Designing a minibinder for a GAF domain-containing protein from Listeria grayi

Target sequence: MVDINRGRRSIILCVNDIQLHLDNLREDIQIDFISIATTRTAFEQVRNIQWYFVSGNTNNLYKNIRLQIGRGLGGIVWRTGRTHEENDIQAKKAKLLTYPIARSEKLTYVYGIPLQKEDQVIGVLLAGNRTNRTLSIEEKQRIDNYVNQLEQLIEVWIKHASDE

Starting binder sequence: SLYDLLLDALSDLADMIIDNPEDPELIDELFDLIDRFADDPEARDAIFEFFRRYGDRPFVRRARRRFLAR

Predicted structure:
């Protein structure tokens, strides 16, 4: 009982903090869309990777997307542990068909960044524009300022999910 | 190929609709995807194969009628 009540309150605070950081980042760099893909599965085996947090979305289709490691925008970042940047996605038929988040949110430019703990990917941060506007070096550095805190919050969020 | 990629994407959407029946956003996304590829000859083959595979479902019948009325 006490652990359940403490855990529920801690999850709410963590979710609110993650969302606040995404909203602040989106405004800070004036980008159309920010999201995080992650998992609620215990660290034993990563399953059910989904876009759990979004800012600037135009619909709720992201809730239905299931990521596969190595496939699609988020899956590639998750598999490689490396940033991934693409532009002109709406003009590339194969990318539209394999990047459902870019299709549903009409993203033309994307910048995906791994969220990591101790050499393991625990999430993917995606920044996207509905135009061909890319991120400058300064804007990418501002994203980096958020990454460390987001990694900490996501780790806490996963631990609470796996305890339940 | 474009055929395989589109057929896979349409099938994934259909499976999502089956799991969330009559969700208007999912159904609209299916219609939009078909519309975006309707004029590409290789894509049309994939769209017809998709209709064949899922054909008895009401949302697929609606998609087929909408596609043929173009």
């Amino acid at each position: 009982m006490v652990d359940i009540n403490r855990g529920r309150r801690s999850i709410i605070l963590c979710v609110n903090d993650i969302q606040l950081h995404l909203d602040n980042l989106r405004e800070d760099i004036q980008i159309d869309f920010i999201s995080i893909a992650t998992t609620r599965t215990a660290f034993e085996q990563v399953r059910n990777i989904q876009w759990y947090f979004v800012s600037g979305n135009t619909n709720n289709l992201y809730k239905n997307i299931r990521l596969q490691i190595g496939r699609g925008l988020g899956g590639i970042v998750w598999r490689t542990g490396r940033t991934h940047e693409e532009n002109d996605i709406q003009a590339k038929k194969a990318k539209l068909l394999t990047y459902p988040i870019a299709r549903s949110e009409k993203l033309t430019y994307v910048y995906g960044i791994p969220l990591q703990k101790e050499d393991q990917v625990i999430g993917v941060l995606l920044a996207g524009n509905r135009t061909n506007r890319t991120l400058s070096i300064e804007e990418k550095q501002r994203i980096d300022n958020y990454v460390n805190q987001l990694e900490q919050l996501i780790e806490v969020w996963i631990k609470h999910a796996s305890d339940e | 190929s474009l055929y395989d990629l589109l057929l896979d994407a349409l099938s994934d959407l259909a499976d999502m609709i089956i799991d969330n029946p009559e969700d208007p956003e999912l159904i609209d996304e299916l219609f939009d995807l078909i519309d975006r590829f309707a004029d590409d000859p290789e894509a049309r083959d994939a769209i017809f194969e998709f209709f064949r595979r899922y054909g008895d479902r009401p949302f697929v019948r609606r998609a087929r009628r909408r596609f043929l009325a173009r």

All structures and effects described here come from computer prediction, with no laboratory measurement behind them.

1. What does Met16Asp do to the starting binder, our initial parent? Met16, on the binder's first helix, rests against the target's Asn64. The mutation is predicted to be very harmful, and the mutant cannot be placed reliably on the target. Aspartate is short and charged, so it probably cannot replace methionine's long, nonpolar surface.

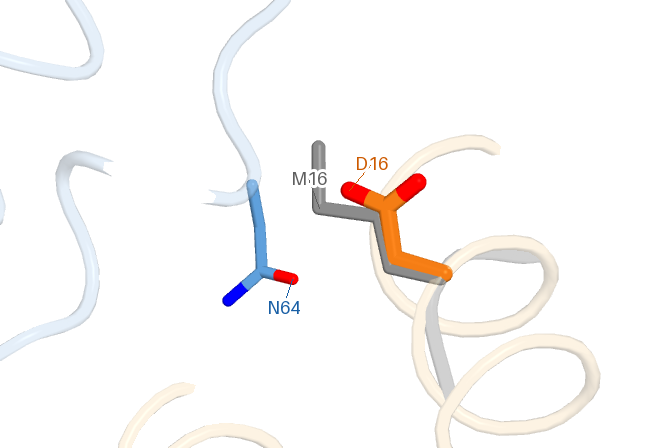
Met16Asp is laid onto the parent's pose near target Asn64, with the old side chain gray, the new one orange and the target blue. Here and below, any dashes link polar atoms that lie close in one sampled model; some don't hold up in repeat predictions, and the text doesn't count them.

2. How does the charge reversal Glu29Lys fare? From the binder's second helix, Glu29 touches target Leu61 and forms a salt bridge with Arg103. Predicted affinity decreases sharply, and no dependable pose emerges. The likely cause is repulsion between lysine and the positively charged arginine.

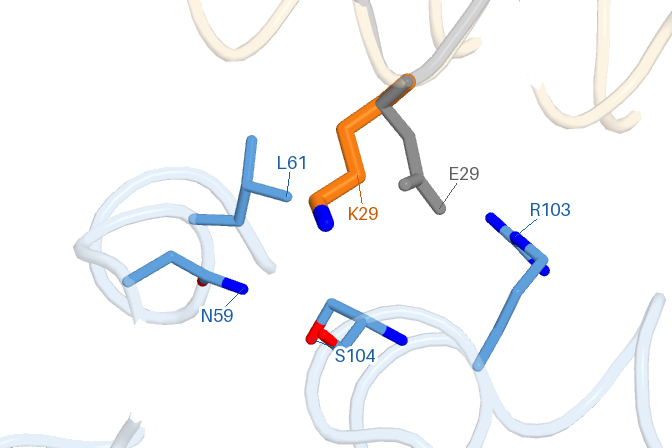
Glu29Lys is laid onto the parent's pose beside target Leu61 and Arg103.

3. What follows from Glu25Ser? Glu25, also on the second helix, hydrogen-bonds to the backbone of Asn60 in a target loop and lies against that residue and Leu61. The mutation is predicted to weaken binding, leaving the binder's placement uncertain. Serine can form hydrogen bonds, but it may be too short to reach the loop.

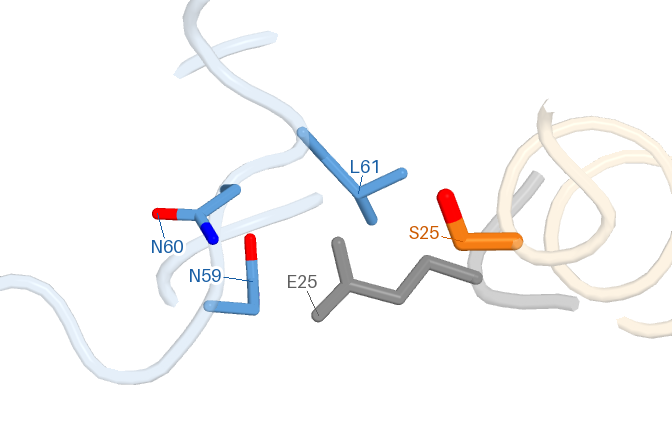
Glu25Ser is shown with target Asn59, Asn60 and Leu61.

4. And Glu25Leu, which puts a nonpolar side chain where the parent meets target Asn60 and Leu61? This is predicted to be harmful, again without a trustworthy pose. Leucine might suit a neighboring leucine, but its side chain cannot make the hydrogen bond, which may matter more.

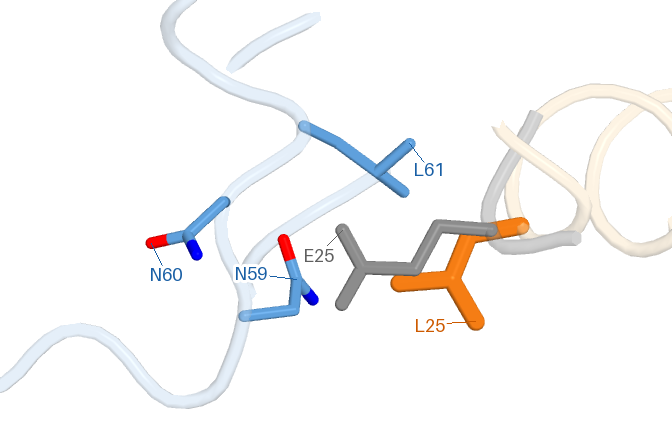
Glu25Leu is shown beside target Asn60 and Leu61.

5. What happens with Glu25Leu + Leu33Asp? Besides replacing the partner of target Asn60, this changes a second-helix leucine that only grazes target Leu97 and Arg103. The pair is predicted to weaken binding greatly, and the complex is unresolved. Since Glu25Leu alone costs less, Asp33 appears to add harm, perhaps by placing a charge in partly buried surroundings.

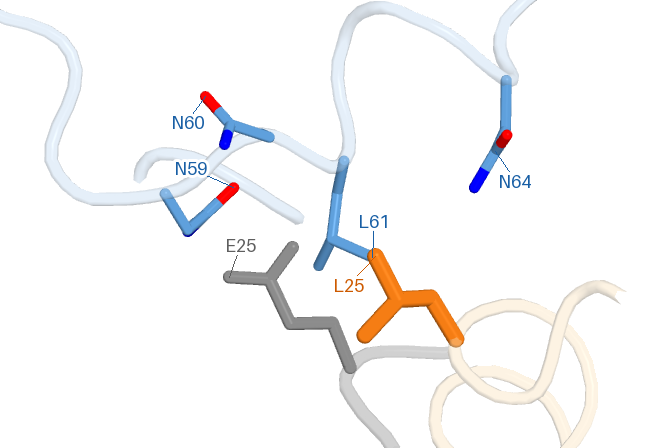
The Glu25Leu mutation of this pair is shown with target Asn60, Leu61 and Asn64.

6. How about Leu26Asn + Glu29Leu? The binder's Leu26 sits against target Leu61 and Asn64, while Glu29 contacts Leu61 and Arg103. Predicted affinity decreases steeply, with no convincing arrangement of the two proteins. The mutant gives up both a nonpolar side chain and a salt bridge, and their effects cannot be separated.

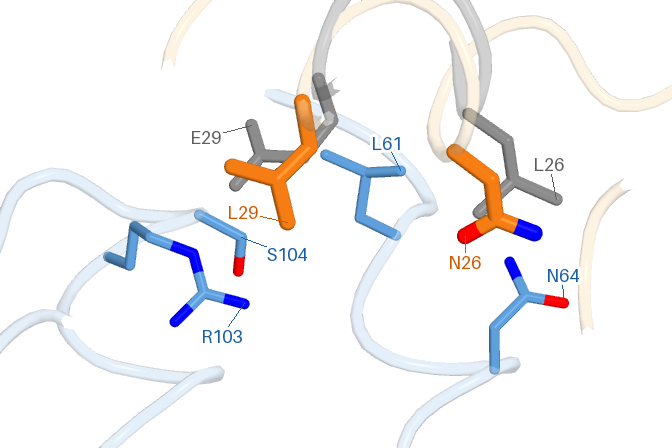
Leu26Asn + Glu29Leu is laid onto the parent's pose near target Leu61, Asn64 and Arg103.

7. What does Glu25His make of the glutamate's site at target Asn60 and Leu61? It is predicted to be harmful, and the binder's position remains in doubt. Histidine can accept a hydrogen bond, but its ring probably lacks glutamate's reach and geometry.

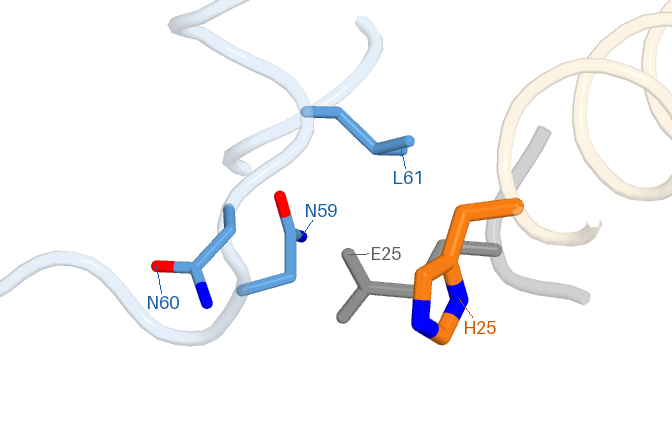
Glu25His is shown with target Asn59, Asn60 and Leu61.

8. What is the effect of Leu6Met? Leu6, on the binder's first helix, leans on Leu97 in a target helix. This mutation is predicted to strengthen binding greatly, and the mutant becomes the parent. Met6 keeps the Leu97 contact, while the binder's Leu2 now also reaches Leu97 and its Phe37 gains Leu96. Flexible, unbranched methionine may let the surrounding side chains settle more closely onto the target.

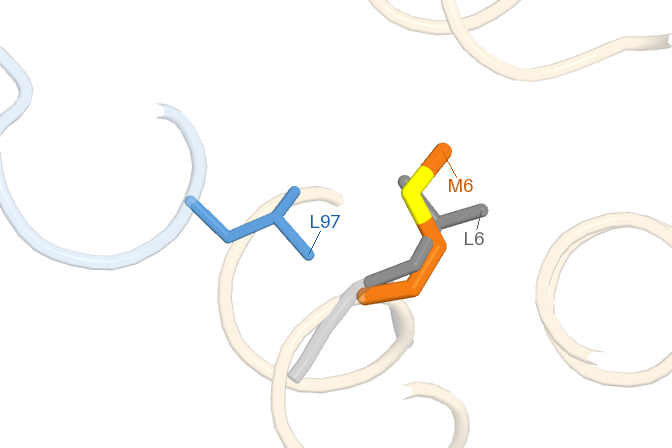
Leu6Met is shown next to target Leu97.

9. How does Leu2Ile + Tyr3Ala compare with this parent? At the start of the first helix, Leu2 touches target Lys93 and Leu97, whereas Tyr3 has no consistent target contact. Predicted affinity increases, and both mutations are carried forward. Ile2 retains those contacts and adds Ala94, while Ala3 stays clear of the target. Isoleucine's shape may fit better here, although neither mutation is tested alone.

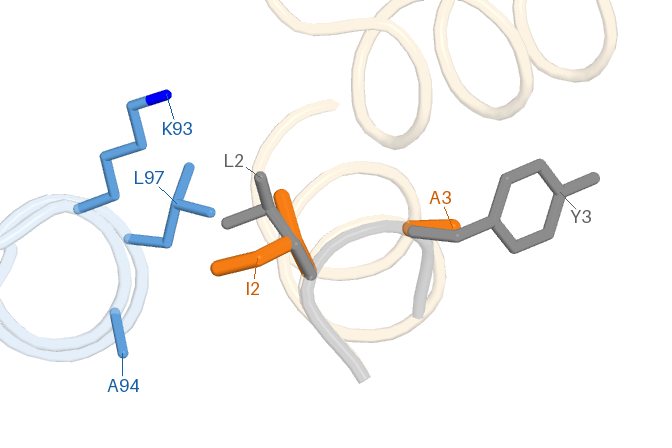
Leu2Ile + Tyr3Ala is shown with target Lys93, Ala94 and Leu97.

10. What comes of Glu29Trp, at the position that touches target Leu61 and pairs with Arg103? It is predicted to be helpful and joins the parent. The salt bridge disappears, but Trp29 lies against target Leu61, Ile65, Pro100 and Ser104. Covering this largely nonpolar patch with a broad ring seems to be worth more than the charge pair.

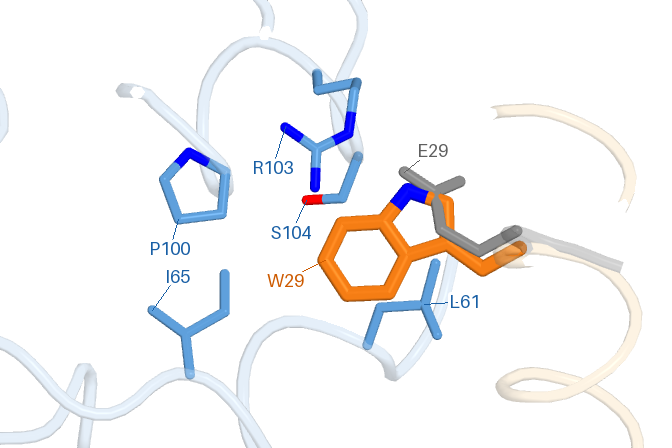
Glu29Trp is shown among target Leu61, Ile65, Pro100, Arg103 and Ser104.

11. Where does Leu5Ile + Glu25Asp lead? In the parent, first-helix Leu5 contacts target Ala94, Leu97 and Thr98, and Glu25 bonds to the Asn60 backbone. The combination is predicted to weaken binding. Ile5 loses Ala94, the binder's Ile2 loses Leu97, and Asp25 merely brushes Leu61, with the hydrogen bond gone. Aspartate keeps the charge but is probably too short, though the altered packing could equally be responsible.

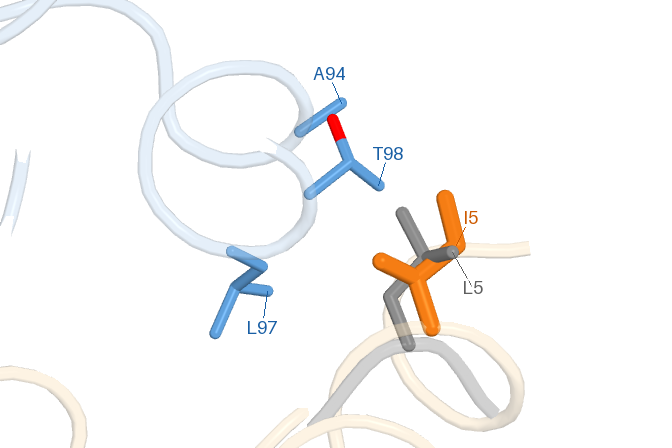
The Leu5Ile mutation is shown with target Ala94, Leu97 and Thr98.

12. What about Met16Gln + Glu25Tyr, which replaces the partners of target Asn64 and the Asn60 backbone? These mutations are predicted to be very harmful. Gln16 makes only glancing contact with Asn64, and Tyr25 skims Leu61 without making the hydrogen bond. Both losses plausibly contribute, in unknown shares.

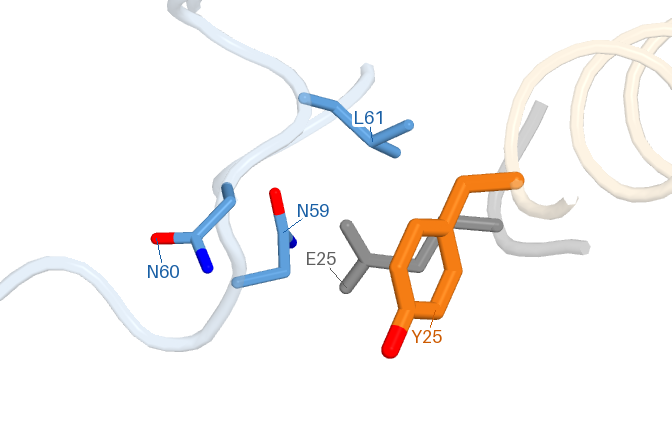
The Glu25Tyr mutation is shown with target Asn59, Asn60 and Leu61.

13. How does Trp29Glu + Phe37Leu turn out? Trp29 covers the target patch around Ile65 and Pro100, and second-helix Phe37 meets Lys93, Leu96 and Leu97. Predicted affinity decreases. Glu29 restores the Arg103 salt bridge but misses Ile65 and Pro100, and Leu37 no longer reaches Leu96. New contacts from binder Glu25 to Asn59 and Leu33 to Leu97 do not compensate, and binder Arg36 now lies near the target's like-charged Lys106. The result fits the earlier preference for tryptophan, leaving the share of Phe37Leu unclear.

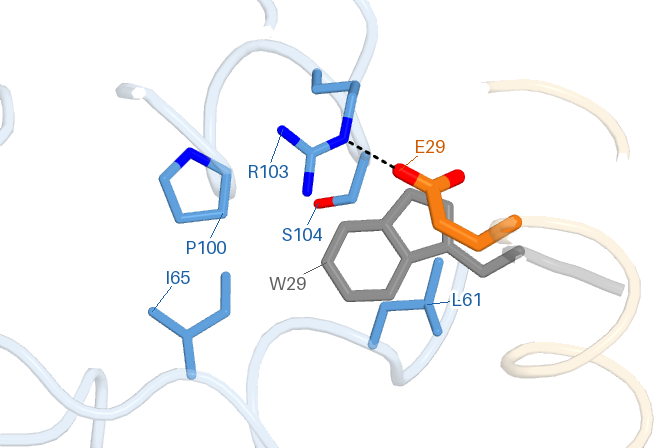
The Trp29Glu mutation is shown with target Leu61, Ile65, Pro100, Arg103 and Ser104.

14. What does Trp29Gln + Leu33Glu bring? Trp29 occupies the patch between target Leu61 and Pro100, and Leu33 now rests on Arg103. The pair is predicted to weaken binding severely, and no reliable complex forms in the model. Glutamate might seem a natural partner for arginine, but making both positions polar probably removes too much nonpolar surface.

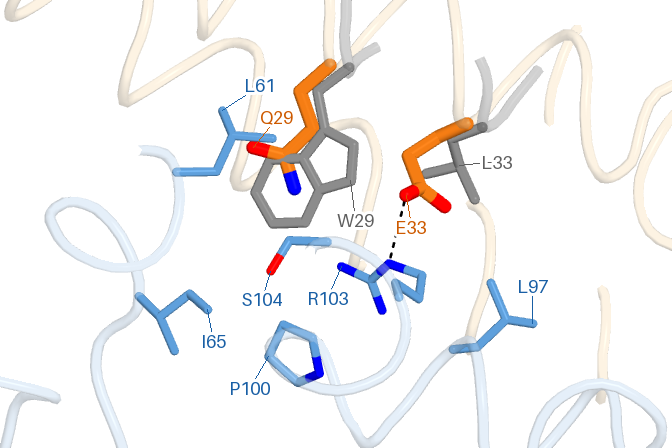
Trp29Gln + Leu33Glu is shown with target Leu61, Ile65, Leu97, Pro100 and Arg103.

15. And Glu25His + Phe37Leu, which changes the residue bonded to target Asn60 and the ring against Lys93, Leu96 and Leu97? This mutant is predicted to bind more weakly. His25 hardly meets Leu61 and lacks the hydrogen bond, while Leu37 again loses Leu96. Glu25His alone is predicted to be harmful in an earlier parent, so it could explain the decline by itself.

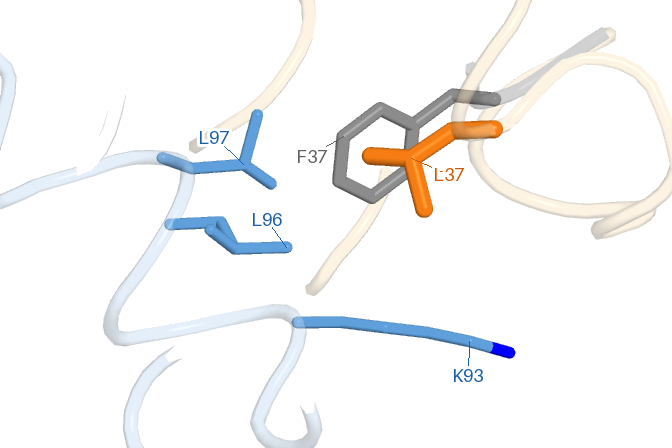
The Phe37Leu mutation is shown with target Lys93, Leu96 and Leu97.

16. What does Met6Trp do where the parent's methionine touches target Leu97? Predicted affinity decreases greatly. Trp6 keeps that contact, and the binder gains others: Ala9 against Leu97, a hydrogen bond from Asn20 to Asn64, and a salt bridge from Glu42 to Lys93. However, its Ile2 and Phe37 both lose Leu97, and Leu33 loses Arg103. The bulky ring probably pushes its neighbors out of place.

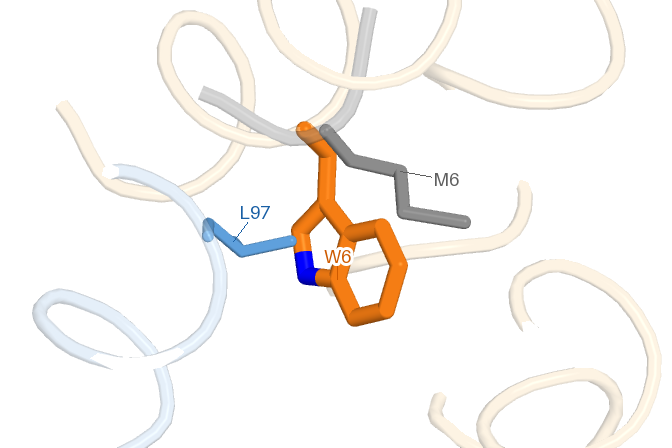
Met6Trp is shown next to target Leu97.

The best design is the parent established by mutant 10. It carries Leu2Ile + Tyr3Ala + Leu6Met + Glu29Trp and is predicted to bind much more strongly than the starting binder, with a confidently modelled interface.

Final binder sequence: SIADLMLDALSDLADMIIDNPEDPELIDWLFDLIDRFADDPEARDAIFEFFRRYGDRPFVRRARRRFLAR

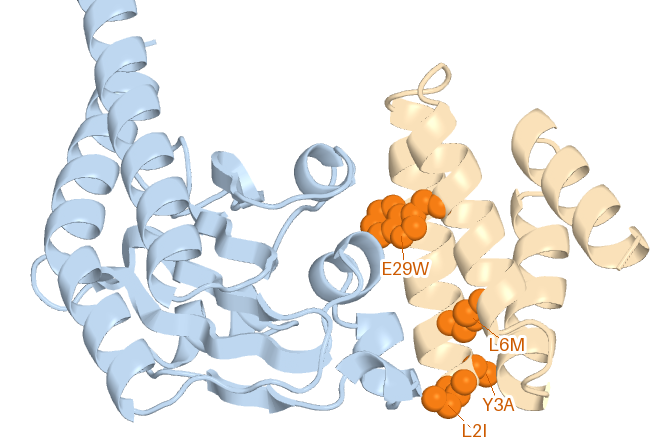
The final complex is shown with the target pale blue, the binder pale orange and the side chains that differ from the start as orange spheres.

The predictions favor a binder that surrounds target Leu97 with well-fitted nonpolar side chains: Ile2, Leu5, flexible Met6 and Phe37. At the target's Leu61, Ile65 and Pro100, they favor a broad ring at binder position 29, even at the cost of a salt bridge. They also favor keeping Glu25 for the Asn60 backbone, Met16 against Asn64 and Leu33 against Arg103. The evidence for Leu5, Phe37 and Leu26, which also meets Asn64, comes only from paired mutations. Binder Arg36 hydrogen-bonds to Gln90 and Asp40 pairs with Lys93, but neither is varied.

The changes to avoid, by these predictions, are tryptophan at position 6, lysine at 29, acidic residues at 16 or 33, and any of the tested replacements for Glu25.